# Mutating a nanobody against a Clostridiaceae cation-binding protein

The target is a cation-binding protein from Clostridiaceae, or possibly one domain of it.

Target sequence: MSNIDNLVRQHVEIKNNINTLKNIISNKNLEDNSFEIAKLINTLAGKLKVHLSSEDKHLYPRLLQDDNDKIRKTAEVYNDEMKDVYSTFTDFKMKYNTKNKINDNIISFREDTRKILNILENRIKKEDLNLFPLLK

Starting nanobody, numbered sequentially along the chain: QVQLVESGGGLVQAGGSLRLSCAASGSISDIVGMGWYRQAPGKQRELVAAITFGGTLKYADSVKGRFTLSRDNAKNTVYLQMNSLKPEDTAVYYCNVIADDIYWGQGTQVTVSS

Folding the sequences together gives this model.
């Protein structure tokens, strides 16, 4: 399996976790499901960390030194932005990564989760559409 | 179409102060974070300060106690008060908004002479 195939697979896994979280939050009682939700948040954080490590090891060293200026500049922007998104997600995780933290902050949790999951989805879509094709 | 406009950069002597501002033009929905990054010549862009999720403040270790981030939600504007400036603070400073998309300003030069 090529490095790009692993990165694409990781995106699918992250998107699936996001969709599971969205479904539970939209369709289930948050207090009754907050332990499962916290578990999914922690799982998503782990998948994002693995994905960033994969990009740092297998994607960005090549693209940041590409002879084509457009490719190098695109890679610089995407590298910085994904690290920003991950750092922002880490702030979200620290705020909500246990049952008690979610239950103590239900109203803010619903709003903050909607925002961060949409940001992650949009970021992954941008990589799929604009970054990964540069490797082919 | 969203644009971020930075202002307040310039030349200042060591020990001096500057106040950067960043105003968003256009409509940005679902803001989760606003902040400032900087890039010195030959170095990677680095976080200076950010505010996320309605109040979580982060500062780079090198600026803690000297820089203060604040936000005016009514104006969609973020400010960076930079006190006790040092030559190593010299960089292009970029406004950043994390929202429905990730938005960057064009950058404002800050130069601190010794």
């Amino acid at each position: 399996m090529s490095n790009i195939d692993n990165l694409v697979r990781q995106h699918v896994e992250i998107k699936n976790n996001i969709n599971t979280l969205k479904n539970i939050i939209s369709n289930k009682n948050l207090e009754d499901n907050s332990f499962e939700i916290a578990k999914l948040i922690n799982t998503l954080a782990g998948k994002l960390k693995v994905h960033l490590s994969s990009e740092d090891k297998h994607l960005y060293p090549r693209l940041l030194q590409d002879d084509n200026d457009k490719i190098r500049k695109t890679a610089e922007v995407y590298n910085d932005e994904m690290k920003d998104v991950y750092s922002t997600f880490t702030d979200f995780k620290m705020k909500y990564n246990t049952k008690n933290k979610i239950n103590d902050n239900i109203i803010s949790f619903r709003e903050d989760t909607r925002k961060i999951l949409n940001i992650l989805e949009n970021r992954i879509k941008k990589e799929d559409l604009n970054l990964f094709p540069l490797l082919k | 179409q969203v644009q971020l406009v930075e202002s307040g950069g310039g030349l200042v002597q060591a020990g001096g102060s500057l106040r950067l501002s960043c105003a968003a033009s256009g409509s940005i929905s679902d803001i989760v974070g606003m902040g400032w990054y900087r890039q010195a010549p030959g170095k990677q862009r680095e976080l200076v300060a950010a505010i996320t999720f309605g109040g979580t403040l982060k500062y780079a270790d090198s600026v803690k106690g000297r820089f203060t981030l604040s936000r005016d939600n009514a104006k969609n504007t973020v400010y960076l008060q930079m006190n006790s400036l040092k030559p190593e603070d010299t960089a292009v400073y970029y406004c950043n908004v994390i929202a429905d998309d990730i938005y960057w300003g064009q950058g404002t030069q800050v130069t601190v002479s010794s």

All structures and binding outcomes here are computed predictions, not laboratory measurements.

## 1. Asp30Ser + Ile31Leu

Problem: In the binder's CDR1, Asp30 forms a salt bridge with target Arg114 and rests against Lys115, which Ile31 grazes. Does Asp30Ser + Ile31Leu leave binding unchanged?

Solution: No, predicted binding falls sharply. The mutant has no reliable pose, so losing the salt bridge is only a plausible cause. The starting design remains the baseline.

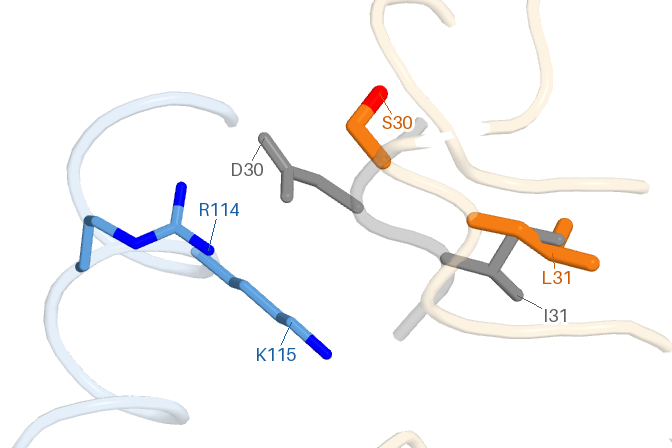
Asp30Ser + Ile31Leu near target Arg114 and Lys115, with old side chains gray, new ones orange and target residues blue. Throughout, dashed lines are the polar contacts of just the one model drawn; the text goes by what most predictions agree on, which may be fewer bonds.

## 2. Phe53Leu

Problem: Phe53 in CDR2 nestles among target Thr88, Phe92, Asp112 and Ile116, with a backbone hydrogen bond to Lys95. What's Phe53Leu likely to do to binding?

Solution: Likely diminish it, so phenylalanine stays. The mutant cannot be placed with confidence, but leucine may be too small for this partly hydrophobic patch.

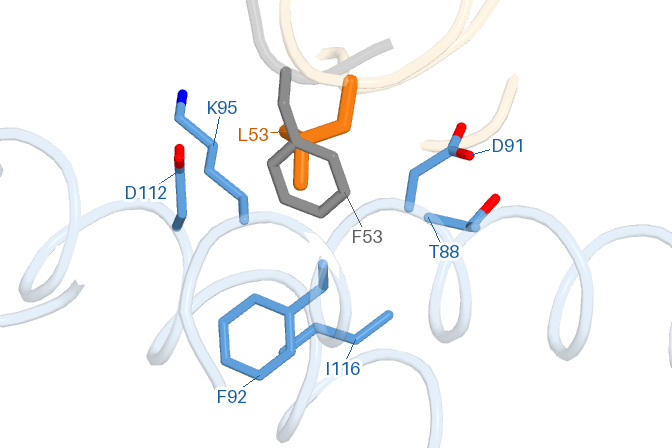
Phe53Leu among target Thr88, Phe92, Asp112 and Ile116.

## 3. Asp100Asn + Ile102Val

Problem: In CDR3, Asp100 has a backbone hydrogen bond with target Asn122, and Ile102 lies against target Glu81 and Val85. True or false: Asp100Asn + Ile102Val would boost affinity.

Solution: False; predicted affinity goes down, and the pair is dropped. Without a dependable pose or separate mutants, neither mutation can be blamed.

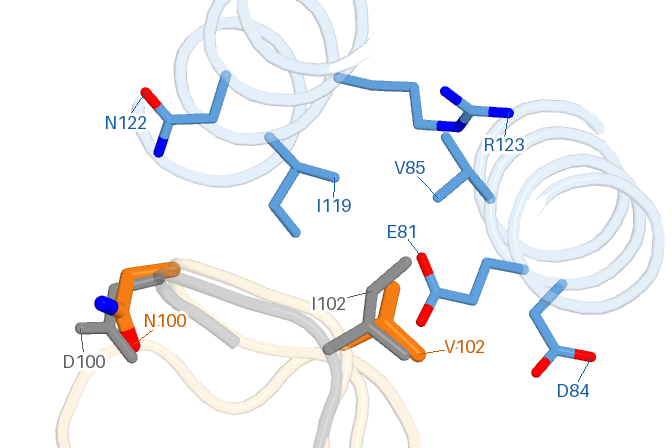
Asp100Asn + Ile102Val near target Glu81, Val85 and Asn122.

## 4. Gly33Arg + Gly54Val

Problem: Neither Gly33 in CDR1 nor Gly54 in CDR2 holds a steady contact with the target. Assuming Gly33Arg + Gly54Val were built, would it beat the baseline?

Solution: Most likely yes, by a wide margin, and it becomes the baseline. Arg33 forms a salt bridge with target Asp84, while Val54 settles against target Asp91, Phe92 and Lys95. Complementary charge and added packing probably outweigh a lost hydrogen bond between binder Thr52 and target Asp91, though each mutation's share is unknown.

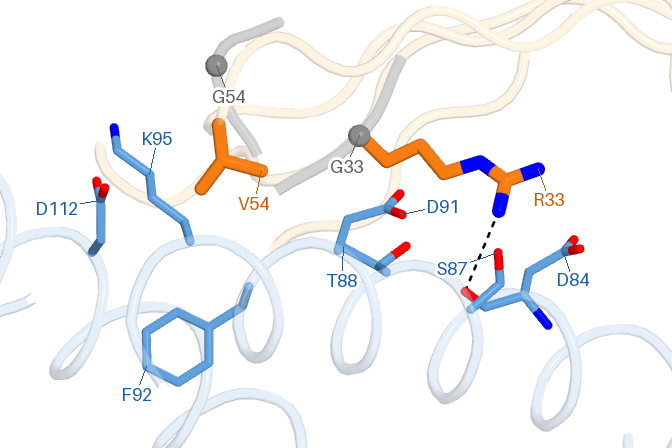
Gly33Arg + Gly54Val near target Asp84, Asp91, Phe92 and Lys95.

## 5. Asp101Asn

Problem: Asp101 in CDR3 forms a salt bridge with target Lys126. Does Asp101Asn leave binding unchanged?

Solution: Yes, predicted binding is about the same, and the baseline stands. Neutral Asn101 only brushes Lys126, suggesting that this salt bridge contributes little overall.

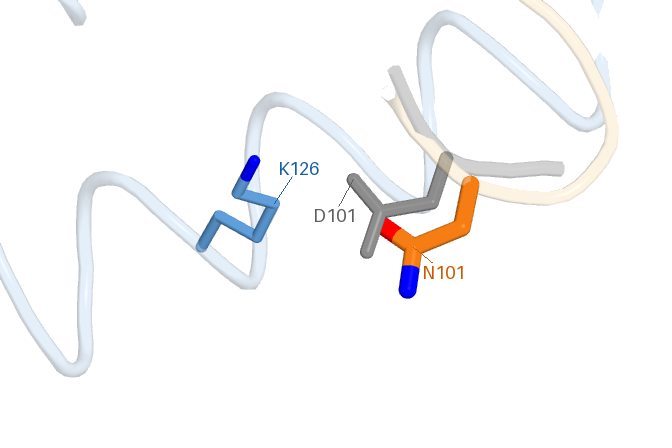
Asp101Asn beside target Lys126.

## 6. Arg33Met + Asp100Asn

Problem: Binder Arg33 pairs with target Asp84, and binder Asp100 has its backbone hydrogen bond with target Asn122. What's Arg33Met + Asp100Asn likely to do to binding?

Solution: Likely diminish it, so neither is kept. Asn100 preserves the backbone bond, whereas Met33 loses Asp84 and merely grazes target Thr88. The missing positive charge is a reasonable suspect, although Asp100Asn also appears in mutant 3 and may contribute.

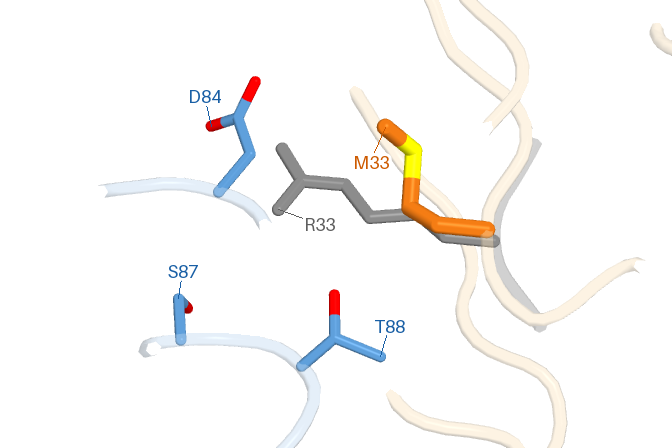
Arg33Met near target Asp84, Ser87 and Thr88.

## 7. Ile102Trp

Problem: Ile102 in CDR3 now rests against target Glu81. True or false: Ile102Trp would boost affinity.

Solution: False; computed affinity stays roughly level, and isoleucine remains. Tryptophan reaches target Val85 as well as Glu81, so this site seems to accept bulk without rewarding it.

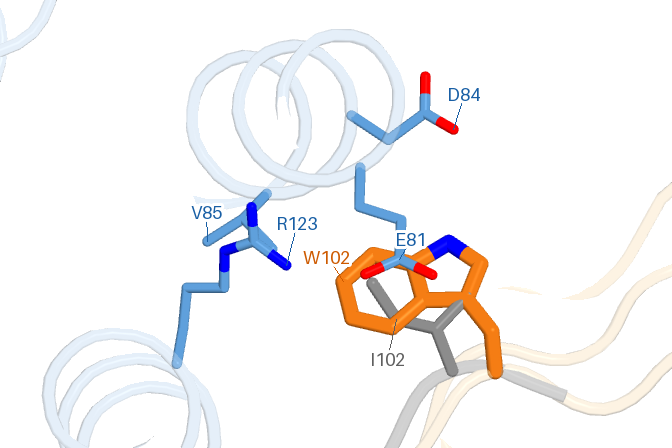
Ile102Trp near target Glu81 and Val85.

## 8. Ser29Tyr + Ala99Val

Problem: Ser29 in CDR1 has a backbone hydrogen bond with target Lys115, and Ala99 in CDR3 skims target Ile119. If Ser29Tyr + Ala99Val were built, would it beat the baseline?

Solution: Probably not; it is predicted to fall far short and is discarded. Tyr29 finds no stable contact, and Val99 still only skims Ile119. Binder Val32, Phe53 and Val54 lose their packing against target Thr88, Ile116 and Phe92, respectively, so the added bulk may shift the binder off this patch.

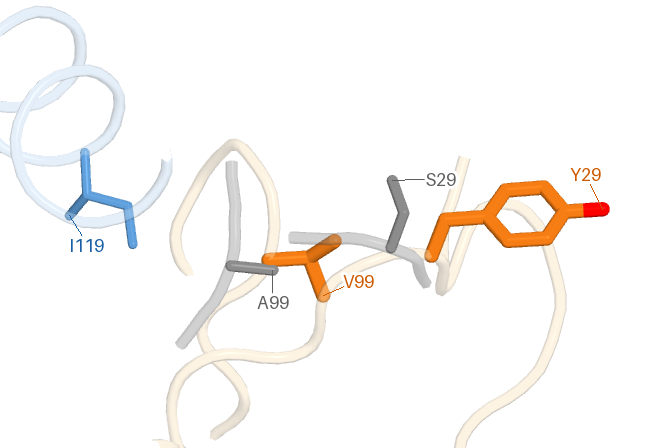
Ser29Tyr + Ala99Val, shown with target Ile119.

## 9. Ile31Val

Problem: Ile31 in CDR1 makes only glancing contact with target Lys115. Does Ile31Val leave binding unchanged?

Solution: No, predicted binding goes up, and Val31 joins the baseline. It too only grazes Lys115, which gains packing from binder Asp30 and loses its backbone bond with binder Ser29. These contacts do not clearly explain the gain.

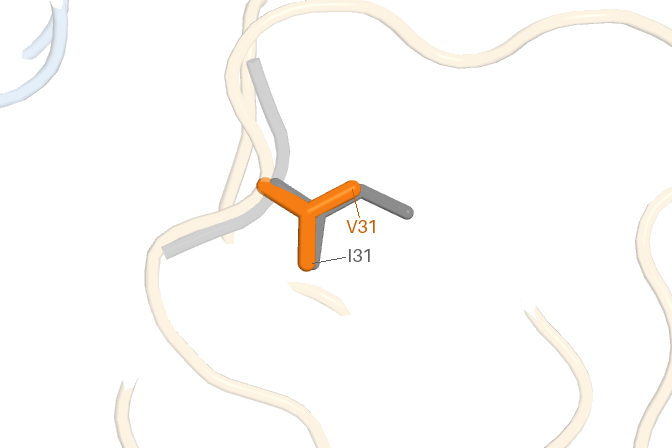
Ile31Val, with no target residue near enough to draw.

## 10. Phe53Leu

Problem: Now flanked by Val54, binder Phe53 contacts target Thr88, Phe92, Asp112, Lys115 and Ile116. What's Phe53Leu likely to do to binding in this setting?

Solution: Likely diminish it, and the baseline holds. Leu53 keeps Asp112 and Lys115 but loses the rest, and Val54 also parts from Phe92. The broad aromatic ring appears to span a surface that leucine cannot.

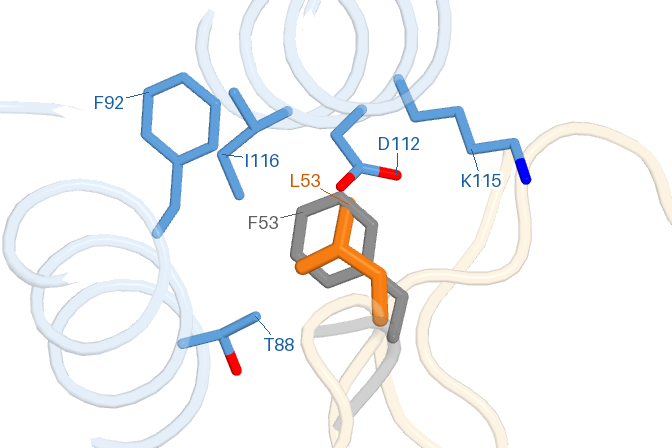
Phe53Leu among target Thr88, Phe92, Asp112, Lys115 and Ile116.

## 11. Val54Gly + Thr56Ile

Problem: In CDR2, Val54 lies against target Asp91, Phe92 and Lys95, and Thr56 also touches Asp91. True or false: Val54Gly + Thr56Ile would boost affinity.

Solution: False; modelled affinity drops, and both are set aside. Gly54 has no lasting contact, while Ile56 leans on Lys95. Losing valine's packing is a likely cause, though the mutations are not separated.

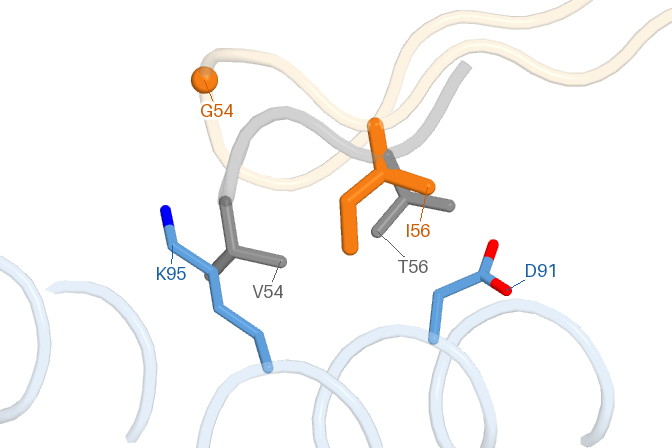
Val54Gly + Thr56Ile near target Asp91 and Lys95.

## 12. Asp30Asn

Problem: Binder Asp30 pairs with target Arg114 and touches Lys115, but also sits near the target's like-charged Glu111. Assuming Asp30Asn were built, would it beat the baseline?

Solution: Probably not; it is expected to fall short, so aspartate stays. Asn30 still touches Lys115 but offers Arg114 only a hydrogen bond, and binder Asp100 loses its bond with target Asn122. The salt bridge seems worth more than any relief from repulsion.

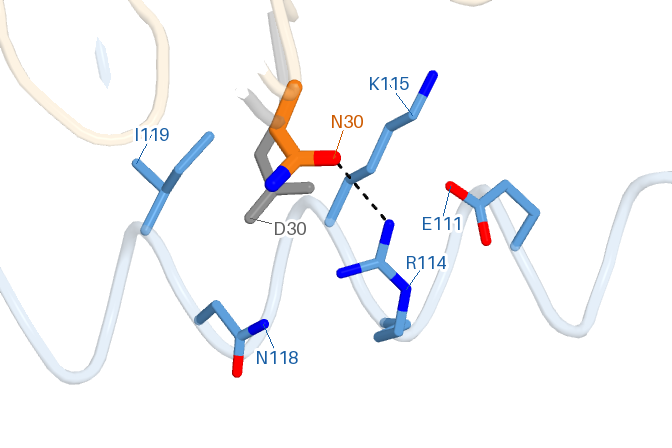
Asp30Asn near target Glu111, Arg114 and Lys115.

## 13. Asp100Pro + Asp101Gly

Problem: In CDR3, Asp100 has a backbone bond with target Asn122, and Asp101 pairs with target Lys126. Does Asp100Pro + Asp101Gly leave binding unchanged?

Solution: No, predicted binding goes down, and the baseline stands. Pro100 meets target Ile119 and Asn122, Gly101 takes over the backbone bond, and the salt bridge disappears. Since mutant 5 tolerates losing that bridge, altered loop shape or flexibility, or the loss of Asp100's charge, seems a likelier cause.

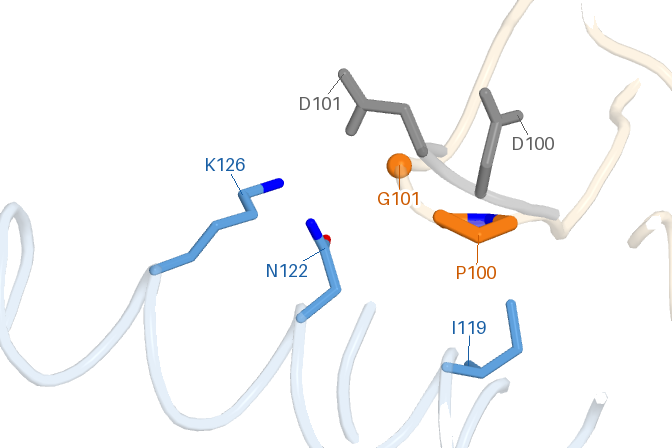
Asp100Pro + Asp101Gly near target Ile119, Asn122 and Lys126.

## 14. Arg33Lys

Problem: Binder Arg33 lies against target Asp84, forming a salt bridge with its side chain and a hydrogen bond with its backbone. What's Arg33Lys likely to do to binding?

Solution: Likely diminish it greatly, so arginine stays. Lysine retains the packing and salt bridge but not the backbone bond. Charge alone appears insufficient: arginine's guanidinium group can donate hydrogen bonds in a geometry that neither lysine nor methionine matches.

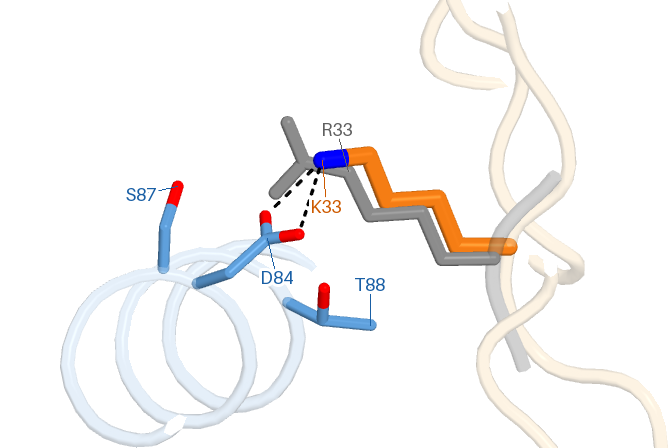
Arg33Lys near target Asp84, Ser87 and Thr88.

## 15. Lys58His + Ile102Val

Problem: Lys58 in CDR2 hydrogen-bonds to target Ser87 and forms a salt bridge with Asp91, while binder Ile102 touches target Glu81. True or false: Lys58His + Ile102Val would boost affinity.

Solution: True, predicted affinity goes up, and both enter the baseline. His58 hydrogen-bonds to Asp91, and Val102 still touches Glu81. Binder Thr52 regains its bond to Asp91, while binder Arg33 trades its backbone bond for hydrogen bonds to target Ser87 and Thr88. This rearranged network may explain the gain, though neither mutation is isolated.

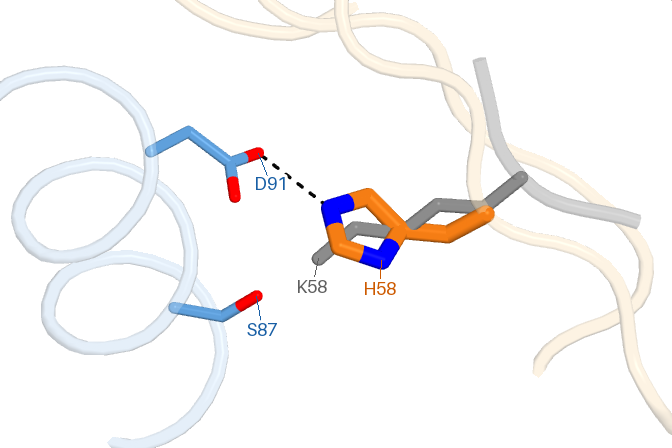
Lys58His near target Ser87 and Asp91.

## 16. Ala99Gly

Problem: Ala99 in CDR3 lightly brushes target Ile119. If Ala99Gly were built, would it beat the baseline?

Solution: Probably not; they are predicted to be about even, and alanine stays. Glycine brushes Ile119 too, although binder Ile98 loses contact with target Val85. The methyl group seems to add little.

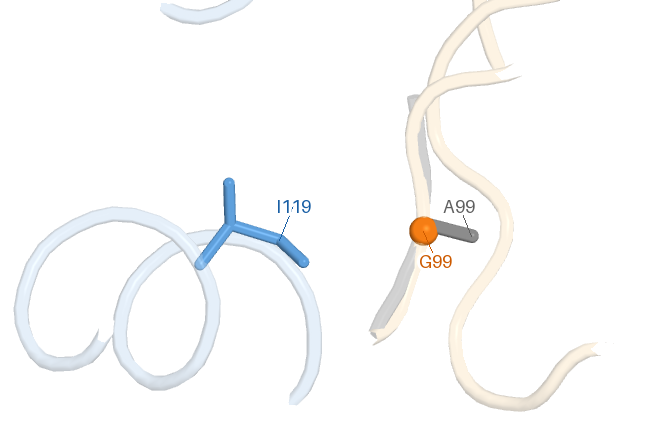
Ala99Gly beside target Ile119.

## 17. Thr52Tyr

Problem: Thr52 in CDR2 fits against target Thr88 and Asp91, hydrogen-bonding to the latter. Does Thr52Tyr leave binding unchanged?

Solution: No, predicted binding drops steeply, and threonine stays. No trustworthy pose emerges, but tyrosine's ring may be too large for this space.

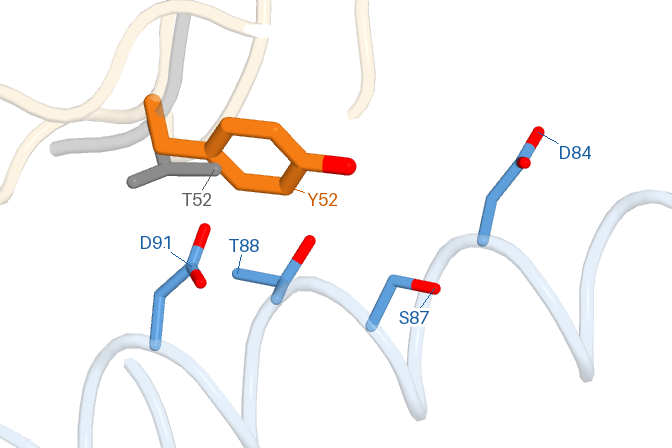
Thr52Tyr near target Asp84, Ser87, Thr88 and Asp91.

## What this target wants

The best design carries Ile31Val + Gly33Arg + Gly54Val + Lys58His + Ile102Val. Its interface is confidently modelled, and it is predicted to bind far better than the starting nanobody.

Final sequence: QVQLVESGGGLVQAGGSLRLSCAASGSISDVVRMGWYRQAPGKQRELVAAITFVGTLHYADSVKGRFTLSRDNAKNTVYLQMNSLKPEDTAVYYCNVIADDVYWGQGTQVTVSS

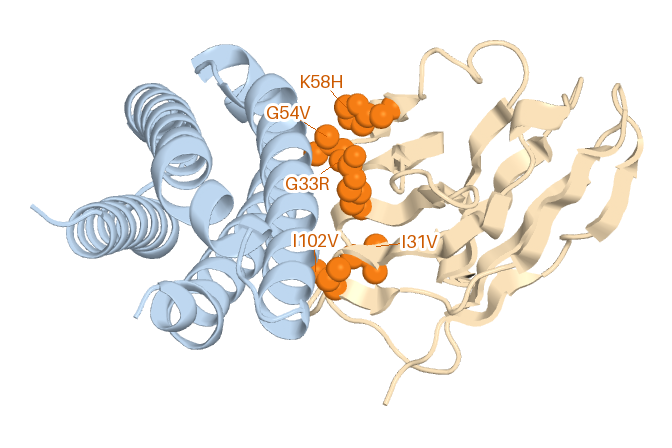
The final complex, with the target pale blue, the binder pale orange and the mutated side chains as orange spheres.

The predictions favor a binder that grips the target's helices mainly through CDR1 and CDR2. In CDR1, they prefer aspartate at 30 to pair with target Arg114, and arginine at 33 to engage target Asp84, Ser87 and Thr88. Valine beats isoleucine at 31, for unclear reasons.

In CDR2, they favor phenylalanine at 53 against target Thr88, Phe92 and Ile116, with valine beside it at 54. Around target Asp91, they favor hydrogen-bonding partners: a compact threonine at 52 and histidine at 58. The support for Val54 and His58 comes only from paired mutations.

CDR3 looks more forgiving, tolerating glycine at 99, asparagine at 101 or tryptophan at 102, although every pair that replaces Asp100 lowers predicted binding. Elsewhere, the predictions argue against neutralizing Asp30, shrinking Phe53, putting a large ring at 52, enlarging 29 and 99 together, or replacing Arg33, even with lysine.